The target was the UPF0235 protein DDX75_09460 from Planctomycetota.

Target sequence: MSDTGLIYVVKDGRIVLNIKVIPGSSKSELAGIYNGMIKAKVSVAPEKGKANQALVELLSEKFNIPKSQIAITSGLTSKIKQVSIKHSANVLDLILSIGK

Starting nanobody, numbered sequentially along the chain: QVQLVESGGGLVQAGGSLRLSCAASGRTSSLKAIGWYRQAPGKQRELVAAITSKGDEGYGDFVKGRFTISRGNAKNTVYLQMNSLSVEDTAVYYCAAVSRDLGFPGFFNPSKYDYWGQGTQVTVSS

Predicted starting complex, target first:
């Protein structure tokens, strides 16, 4: 398999991450790196609006960032989503710490 | 067809900076991404950074905010500014480009790139 670690994108003063969403988990959690993406398990049924909301809540909690600074910018109906977060050195450090 | 020529490599002490350039020529208007890969001896090529025709910049996590990819005014030149270099950054750096819009998961896969430069050596001494 690929040795690709997490890939992050810088766009318009924001950090964009590719996240593979795995619905139907018993708990919402970040579950490591997959093919340049963060895997995110969410504890809701695979109804797309609920999964999107659960993802934003999980990221807000894990990165200690207001939900207003997190947006899903692509993949609203897809398991692979792009999430945009306001860029700062502190946020990038937190993101890269979780990817290890 | 597209040709890519790298320059700006060399020897630098740890903590130093280098700026790599990639000059693209030929049918460059069809390119969807230009990026930098690196390869140390005995290792696989790995993505350093890529910039898309829309201006999005993708980075490998080992970059840790130290490198910035950018496009020159002429649009045919792409730069990699490398700061805070360490010995682990020692490698041959290759410019690569692709004319298909693969999205960022696809742009991270070196087997998807159609055009490659000859490489420029970067050596970081302690």
């Amino acid at each position: 398999m690929s040795d690709t670690g997490l890939i992050y994108v810088v766009k318009d003063g924001r950090i964009v991450l590719n996240i593979k969403v795995i619905p139907g988990s018993s708990k919402s959690e970040l579950a490591g790196i997959y093919n340049g993406m963060i895997k995110a398990k969410v504890s809701v049924a695979p109804e797309k609006g609920k999964a999107n909301q659960a993802l934003v809540e999980l990221l807000s909690e894990k990165f200690n960032i207001p939900k207003s600074q997190i947006a899903i910018t692509s993949g609203l109906t897809s398991k692979i989503k792009q999430v945009s977060i306001k860029h700062s050195a502190n946020v990038l450090d937190l993101i890269l710490s979780i990817g290890k | 067809q597209v040709q890519l020529v790298e320059s700006g490599g060399g020897l630098v002490q740890a903590g130093g900076s280098l700026r790599l350039s990639c000059a693209a020529s030929g049918r460059t208007s069809s390119l969807k991404a230009i990026g930098w890969y690196r390869q140390a001896p005995g290792k696989q090529r790995e993505l350093v950074a890529a910039i898309t025709s829309k201006g999005d910049e993708g980075y490998g996590d080992f970059v840790k905010g130290r490198f910035t990819i950018s496009r020159g005014n002429a649009k045919n030149t792409v730069y990699l500014q490398m700061n805070s270099l360490s010995v682990e950054d020692t490698a041959v750096y290759y410019c690569a480009a692709v004319s298909r819009d693969l999205g960022f998961p696809g742009f991270f896969n070196p087997s998807k790139y159609d055009y490659w430069g000859q490489g420029t050596q970067v050596t970081v001494s302690s």

All structures and binding effects were computed rather than measured, and may be mistaken.

## Variant 1

The starting nanobody, the first parent, received Glu57→Ile/Gly58→Val/Phe108→Tyr. In its CDR2 loop, Glu57 shared a backbone hydrogen bond with target Val10 and Gly58 grazed target Tyr8 and Val9, while in CDR3 Phe108 rested on target Ile7. The variant underperformed in silico. It had no reliable binding pose, so the cause remained unclear.

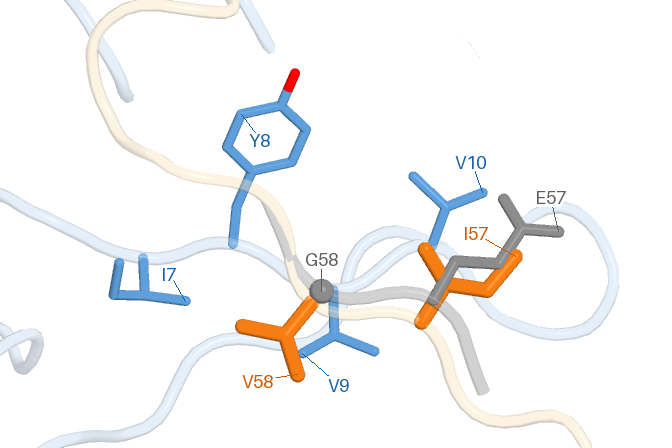
Glu57→Ile/Gly58→Val overlaid on the parent's pose near target Ile7 to Val10, with old side chains gray, new ones orange and target residues blue. Dashes in these pictures mark polar contacts in a single prediction; only those that persist from model to model count as bonds in the text.

## Variant 2

Asp56→Tyr/Glu57→Tyr/Phe108→Leu replaced a CDR2 salt bridge to target Lys11, along with the residues that met target Val10 and Ile7. The combination was predicted to be deleterious. No convincing complex emerged, although removing two acids near a lysine may have cost electrostatic attraction.

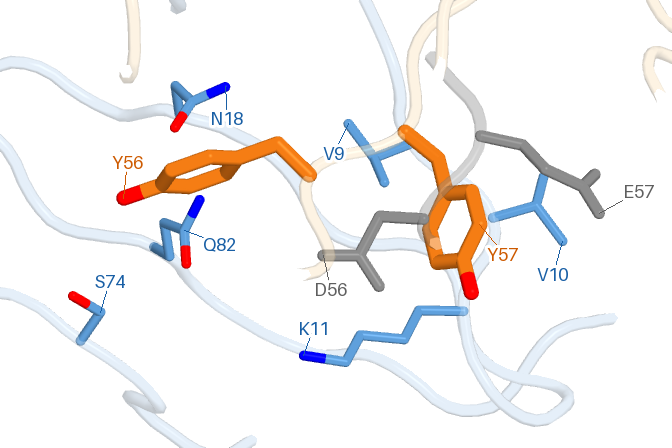
Asp56→Tyr/Glu57→Tyr overlaid on the parent's pose near target Val9, Val10 and Lys11.

## Variant 3

Asp56→Phe/Tyr59→Ser/Phe108→Arg again changed the partners of target Lys11 and Ile7. It also replaced Tyr59 of CDR2, which paired with the backbone of target Tyr8 and lay against target Tyr8 and Val10. The mutations were expected to reduce affinity. The binder could not be placed with confidence, perhaps because serine and arginine were poor covers for a largely nonpolar strand.

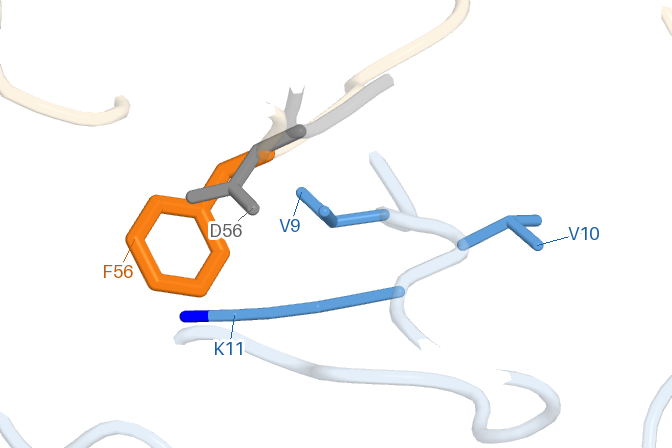
Asp56→Phe overlaid on the parent's pose near target Val9, Val10 and Lys11.

## Variant 4

Pro105→Ser/Phe107→Trp/Phe108→Gly was confined to CDR3. Pro105 had brushed target Asn18, Phe107 had lacked a steady partner, and Phe108 had covered target Ile7. The variant outperformed the parent in silico by a wide margin and became the new parent.

Trp107 settled against target Ile7 and Val9, and binder Phe104 gained a contact with target Asn18. Ser105 and Gly108 only skimmed target Asn35 and Ile7, respectively. The broad indole plausibly took over the nonpolar surface vacated by Phe108, but no single mutation could be credited.

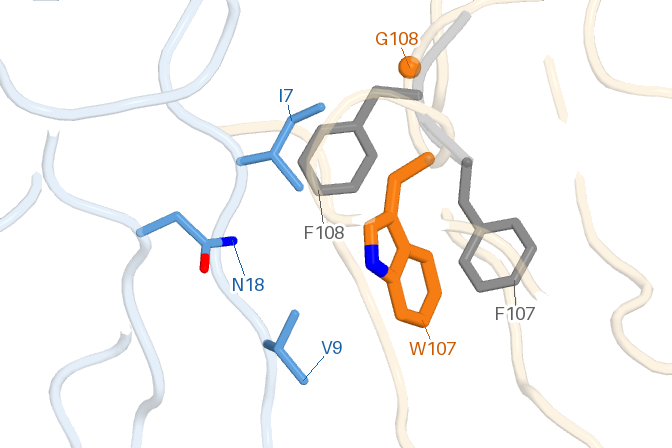
Phe107→Trp/Phe108→Gly beside target Ile7, Val9 and Asn18.

## Variant 5

Asp56→Ala/Phe104→Tyr altered an aspartate that now touched target Lys11 without a salt bridge, and a CDR3 ring lying on target Asn18 and Ile80. The pair was predicted to be neutral and was not kept. Ala56 still met Lys11, while Tyr104 retained both partners and added target Met37. The charge at position 56 therefore seemed dispensable in this parent, unless the two mutations offset each other.

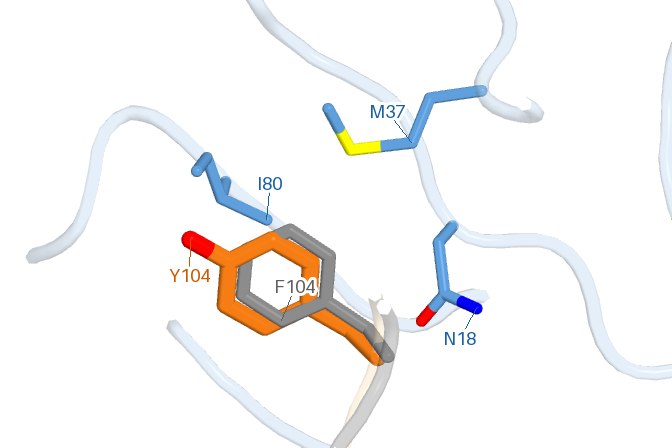
Phe104→Tyr beside target Asn18, Met37 and Ile80.

## Variant 6

Glu57→Arg/Tyr59→Val/Phe104→Arg/Trp107→Arg affected both loops: the CDR2 residues paired with target Val10 and Tyr8, the ring on target Asn18 and Ile80, and the indole on target Ile7 and Val9. It was predicted to destabilize the complex severely, and no dependable pose was found. Stripping out three aromatic rings probably sacrificed nonpolar burial, which charged arginines would struggle to replace.

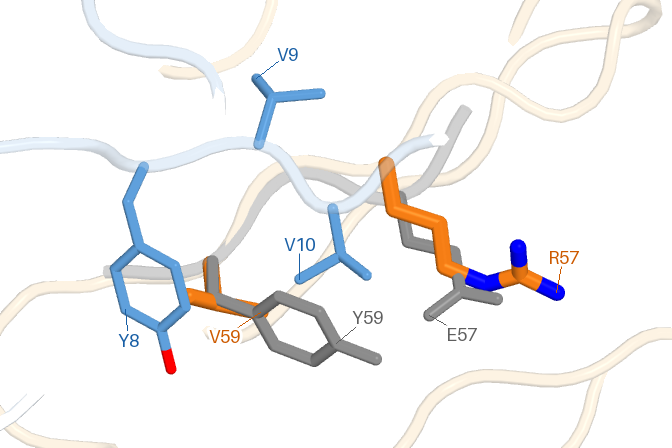
Glu57→Arg/Tyr59→Val overlaid on the parent's pose near target Tyr8, Val9 and Val10.

## Variant 7

Gly55→Lys/Asp56→Glu/Ser105→Pro/Gly108→Trp mostly changed lightly engaged residues. Asp56 leaned on target Lys11, but Gly55 had no lasting contact, and Ser105 and Gly108 only grazed target Asn35 and Ile7. The set was expected to enhance affinity and was carried forward as the parent.

Trp108 now covered target Ile7, which Trp107 released. Glu56 stayed on target Lys11, Lys55 brushed target Val10 and Lys11, and Pro105 lightly touched target Asn35. A large ring at position 108 may have shielded the isoleucine better, and proline may have stiffened the loop, though these effects were not separated.

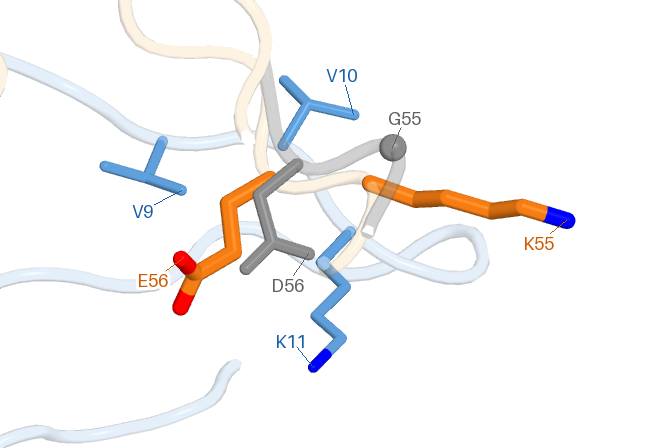
Gly55→Lys/Asp56→Glu beside target Val9, Val10 and Lys11.

## Variant 8

Glu56→Asp/Gly58→Glu shortened the acid on target Lys11 and added another where glycine had skimmed target Tyr8 and Val9. The variant underperformed badly in silico and lacked a credible pose. Since earlier parents had carried Asp56, the likelier cause was Glu58, whose carboxylate would be costly to desolvate beside a valine.

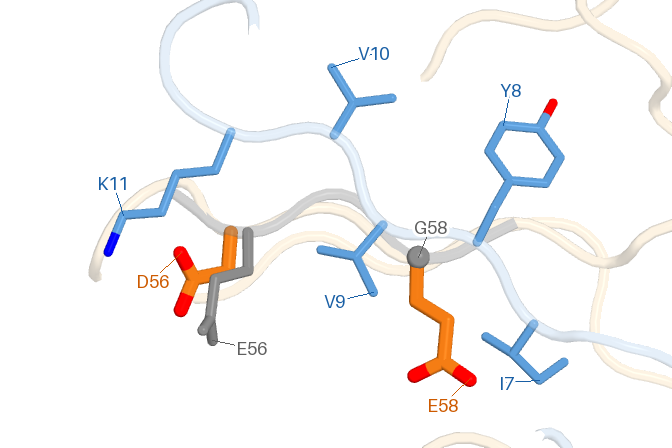
Glu56→Asp/Gly58→Glu overlaid on the parent's pose along target Ile7 to Lys11.

## Variant 9

Gly58→Ser/Tyr59→Leu/Phe104→Arg changed two residues facing target Tyr8 to Val10, and the ring that in this parent touched target Asn18, Gly36 and Met37. The prediction was strongly deleterious. No binding mode could be assigned with confidence, possibly because neither leucine nor arginine reproduced the fit of an aromatic ring.

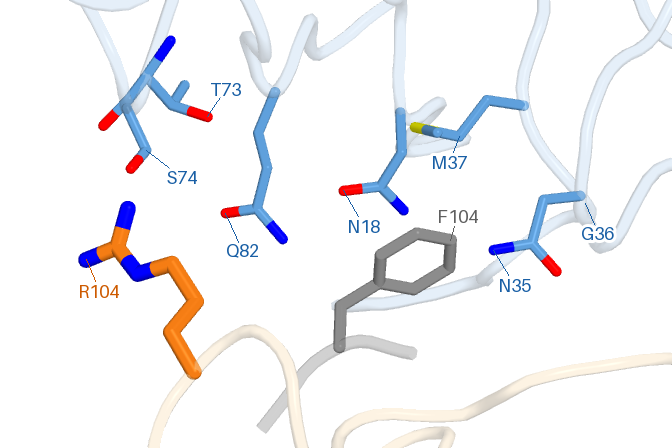
Phe104→Arg overlaid on the parent's pose near target Asn18, Gly36 and Met37.

## Variant 10

Glu57→Leu/Tyr59→Val/Phe104→Asn replaced the backbone partners of target Val10 and Tyr8, together with the ring beside target Asn18, Gly36 and Met37. A large reduction in affinity was expected, and the pose was uncertain. Leucine and valine can still form backbone hydrogen bonds, so the loss more likely arose from side-chain fit or loop shape.

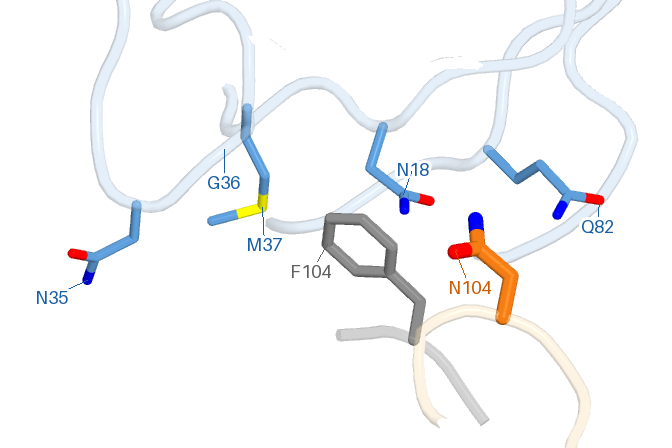
Phe104→Asn beside target Asn18, Gly36 and Met37.

## Variant 11

Glu56→Ile/Phe104→Tyr removed the acid next to target Lys11 and added a hydroxyl to the ring on target Asn18, Gly36 and Met37. This pair was predicted to destabilize the complex.

Ile56 still touched Lys11, but Tyr104 kept only Asn18, and binder framework residue Asp61 lost a hydrogen bond to the backbone of target Leu6. Tyr104 had been part of a neutral pair in variant 5, so either its effect depended on the surrounding loop or Ile56 carried the penalty.

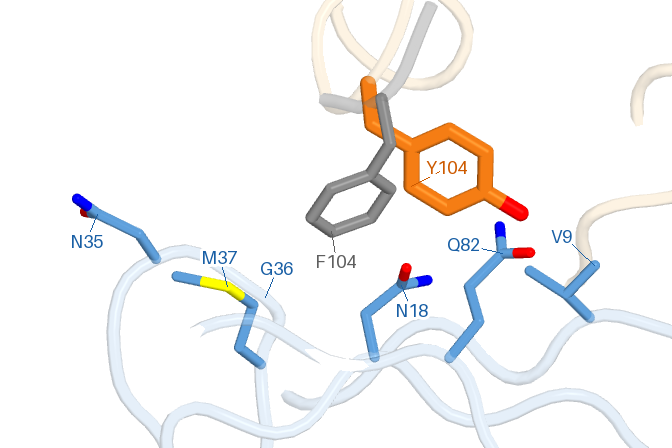
Phe104→Tyr beside target Val9, Asn18, Gly36 and Met37.

## Variant 12

Glu56→Tyr/Tyr59→Val/Trp108→Leu exchanged the side chains lying on target Lys11, on Tyr8 and Val10, and on Ile7. In silico, the variant greatly underperformed the parent, with no well-defined pose. Valine and leucine preserved hydrophobicity but offered less surface, suggesting that size and shape also mattered along this strand.

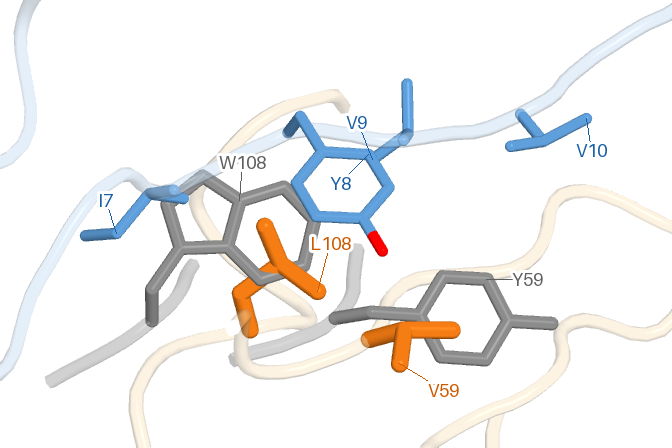
Tyr59→Val/Trp108→Leu beside target Ile7 to Val10.

## Variant 13

Glu56→Tyr/Glu57→Asp/Gly58→Ala altered consecutive CDR2 residues running alongside target Tyr8 to Lys11. It was predicted to be highly deleterious. Yet Tyr56 lay against target Val9 and Lys11, Asp57 kept the backbone bond to target Val10, and Ala58 grazed target Ile7 to Val9. These contacts did not explain the result.

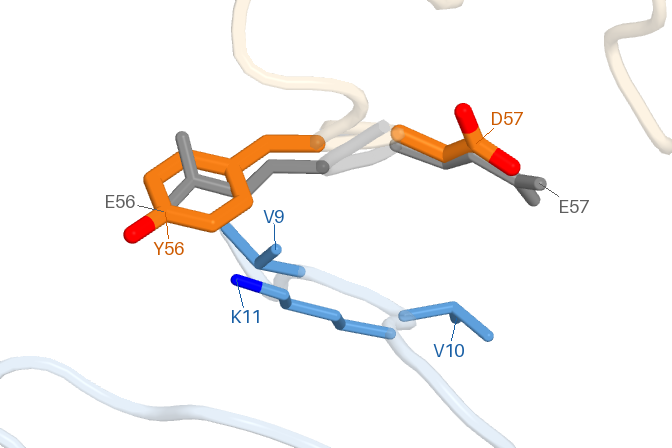
Glu56→Tyr/Glu57→Asp beside target Val9, Val10 and Lys11.

## Variant 14

Gly58→Glu/Trp108→Tyr changed the glycine near target Tyr8 and Val9 and the indole over target Ile7. The mutations were expected to reduce affinity sharply, and the binder found no reliable placement. As in variant 8, a charge at position 58 was suspect, although the smaller ring at 108 could have contributed.

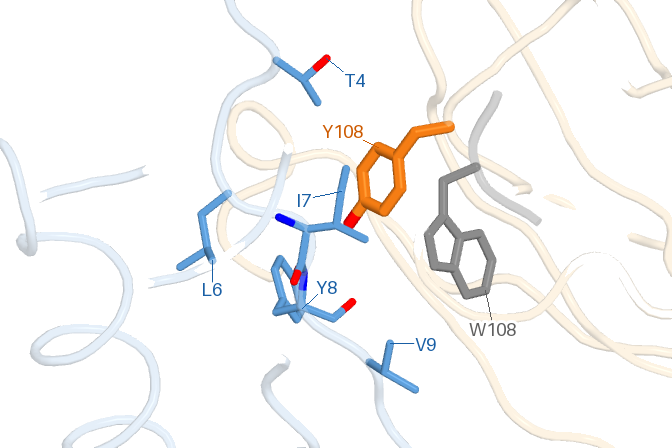
Trp108→Tyr overlaid on the parent's pose near target Leu6 to Val9.

## Variant 15

Gly58→Thr/Tyr59→Asp/Phe104→Leu/Pro105→Leu changed two residues facing target Tyr8 to Val10 and two facing target Asn18 and the loop from Asn35 to Met37. Marked destabilization of the complex was predicted. Without a trustworthy pose the cause was uncertain, but aspartate seemed a poor substitute for a ring that had covered nonpolar side chains.

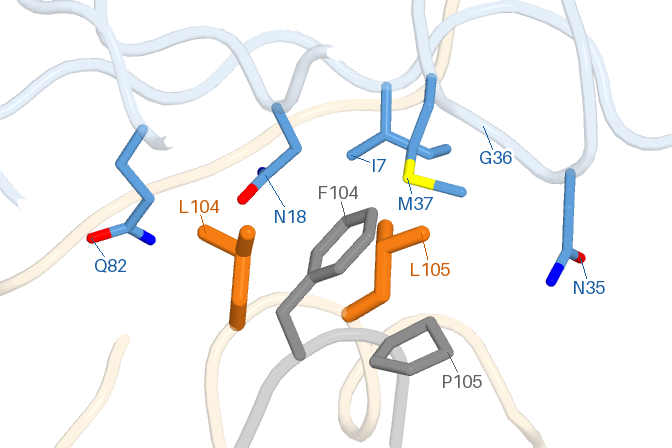
Phe104→Leu/Pro105→Leu overlaid on the parent's pose near target Asn18 and Asn35 to Met37.

## Variant 16

Lys54→Thr/Gly58→Ile replaced two CDR2 residues with only glancing contacts, the lysine with target Lys11 and the glycine with target Tyr8 and Val9. The pair was predicted to be beneficial, and this variant became the parent.

Ile58 packed against target Val9, and the backbone of Thr54 hydrogen-bonded to target Lys11. Elsewhere, Glu57 gained packing with target Val10, Phe104 reached target Gln82, and Trp108 hydrogen-bonded to the backbone of target Asn35. Framework Leu47 lost its contact with target Ile7, as did Phe104 with target Met37.

Isoleucine plausibly supplied a nonpolar partner for the valine, while removing Lys54 may have eased repulsion between lysines. Neither mutation was tested alone, and the similar Val58 had appeared among the mutations that underperformed in variant 1.

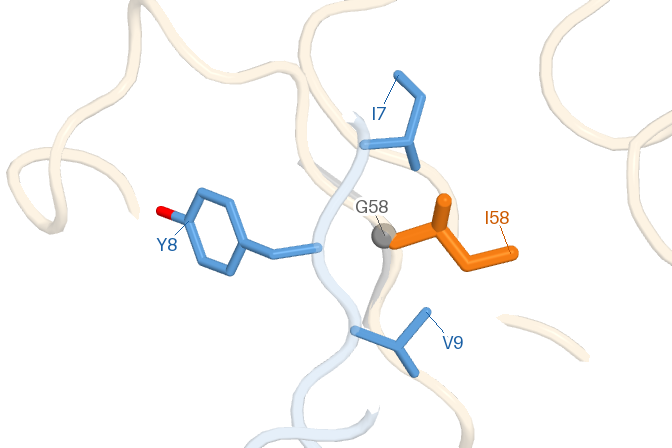
Gly58→Ile beside target Ile7, Tyr8 and Val9.

## Variant 17

Glu56→Pro/Glu57→Lys/Tyr59→Val/Pro105→Gln replaced a glutamate that now touched target Val9 and formed a salt bridge with target Lys11. It also changed the partners of target Val10, Tyr8 and Asn35. The variant underperformed heavily in silico and gave no convincing pose. Lost charge pairing, a backbone constrained by Pro56 and the missing Tyr59 ring were all possible causes.

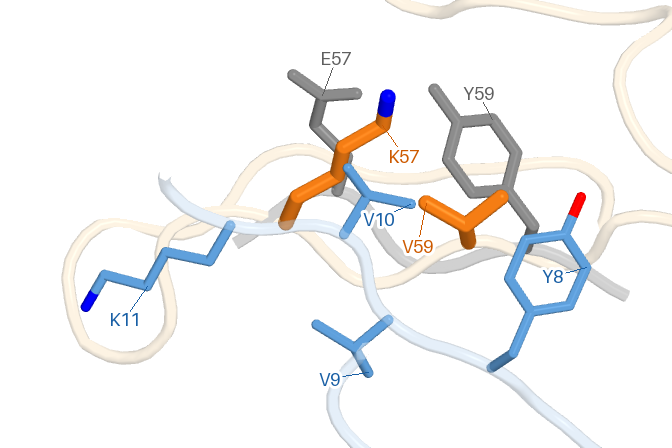
Glu57→Lys/Tyr59→Val overlaid on the parent's pose along target Tyr8 to Lys11.

## Variant 18

Glu56→Leu/Glu57→Pro/Tyr59→His/Trp108→Met changed three residues along target Tyr8 to Lys11, plus the indole that met target Ile7, Asn35 and Gly36. Affinity was expected to fall steeply, and the complex could not be modelled reliably. Proline lacks an amide hydrogen and may have disrupted backbone pairing with target Val10, on top of the loss of the acid at 56 and two large rings.

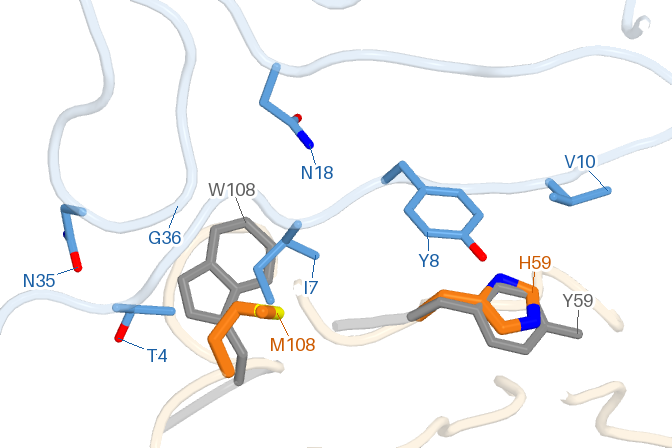
Tyr59→His/Trp108→Met overlaid on the parent's pose near target Ile7, Tyr8, Val10 and Asn35.

## What the predictions favored

Variant 16 was the best design overall. It far outperformed the starting nanobody in silico, with an interface predicted at moderate confidence. Its net mutations were Lys54→Thr/Gly55→Lys/Asp56→Glu/Gly58→Ile/Phe107→Trp/Phe108→Trp.

Final sequence: QVQLVESGGGLVQAGGSLRLSCAASGRTSSLKAIGWYRQAPGKQRELVAAITSTKEEIYGDFVKGRFTISRGNAKNTVYLQMNSLSVEDTAVYYCAAVSRDLGFPGWWNPSKYDYWGQGTQVTVSS

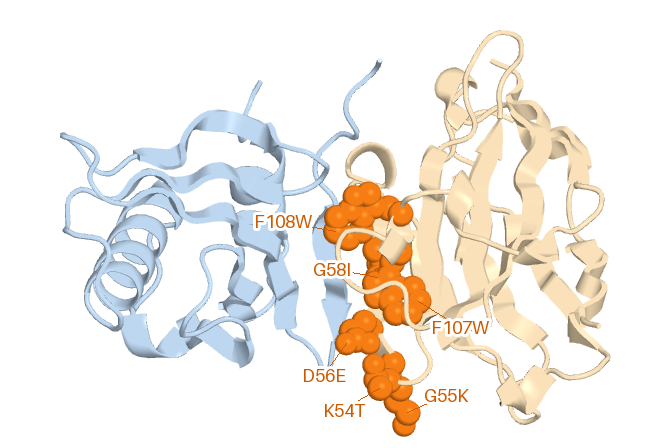
The final complex, with the target pale blue, the binder pale orange and side chains that differ from the start as orange spheres.

The predictions favored a binder that paired with the target's backbone from Leu6 to Val10 and covered the adjoining nonpolar side chains. Binder Glu57, Tyr59 and Asp61 provided that pairing, supported by backbone hydrogen bonds from Thr54 and Gly65 to target Lys11 and Tyr8, and by Lys64 resting on target Leu96.

The preferred side chains were tyrosine at 59 over target Tyr8 and Val10, isoleucine at 58 against target Val9, phenylalanine at 104 among target Val9, Asn18 and Gln82, and tryptophan at 108, which both covered target Ile7 and hydrogen-bonded to the target's Asn35 loop. An acid at 56 suited target Lys11, although alanine was tolerated in one parent.

The predictions disfavored every variant that replaced Tyr59 or Glu57, put glutamate at 58 or removed the aromatic ring at 104. Because these mutations always came with others, the evidence applied more firmly to the combinations than to any single residue.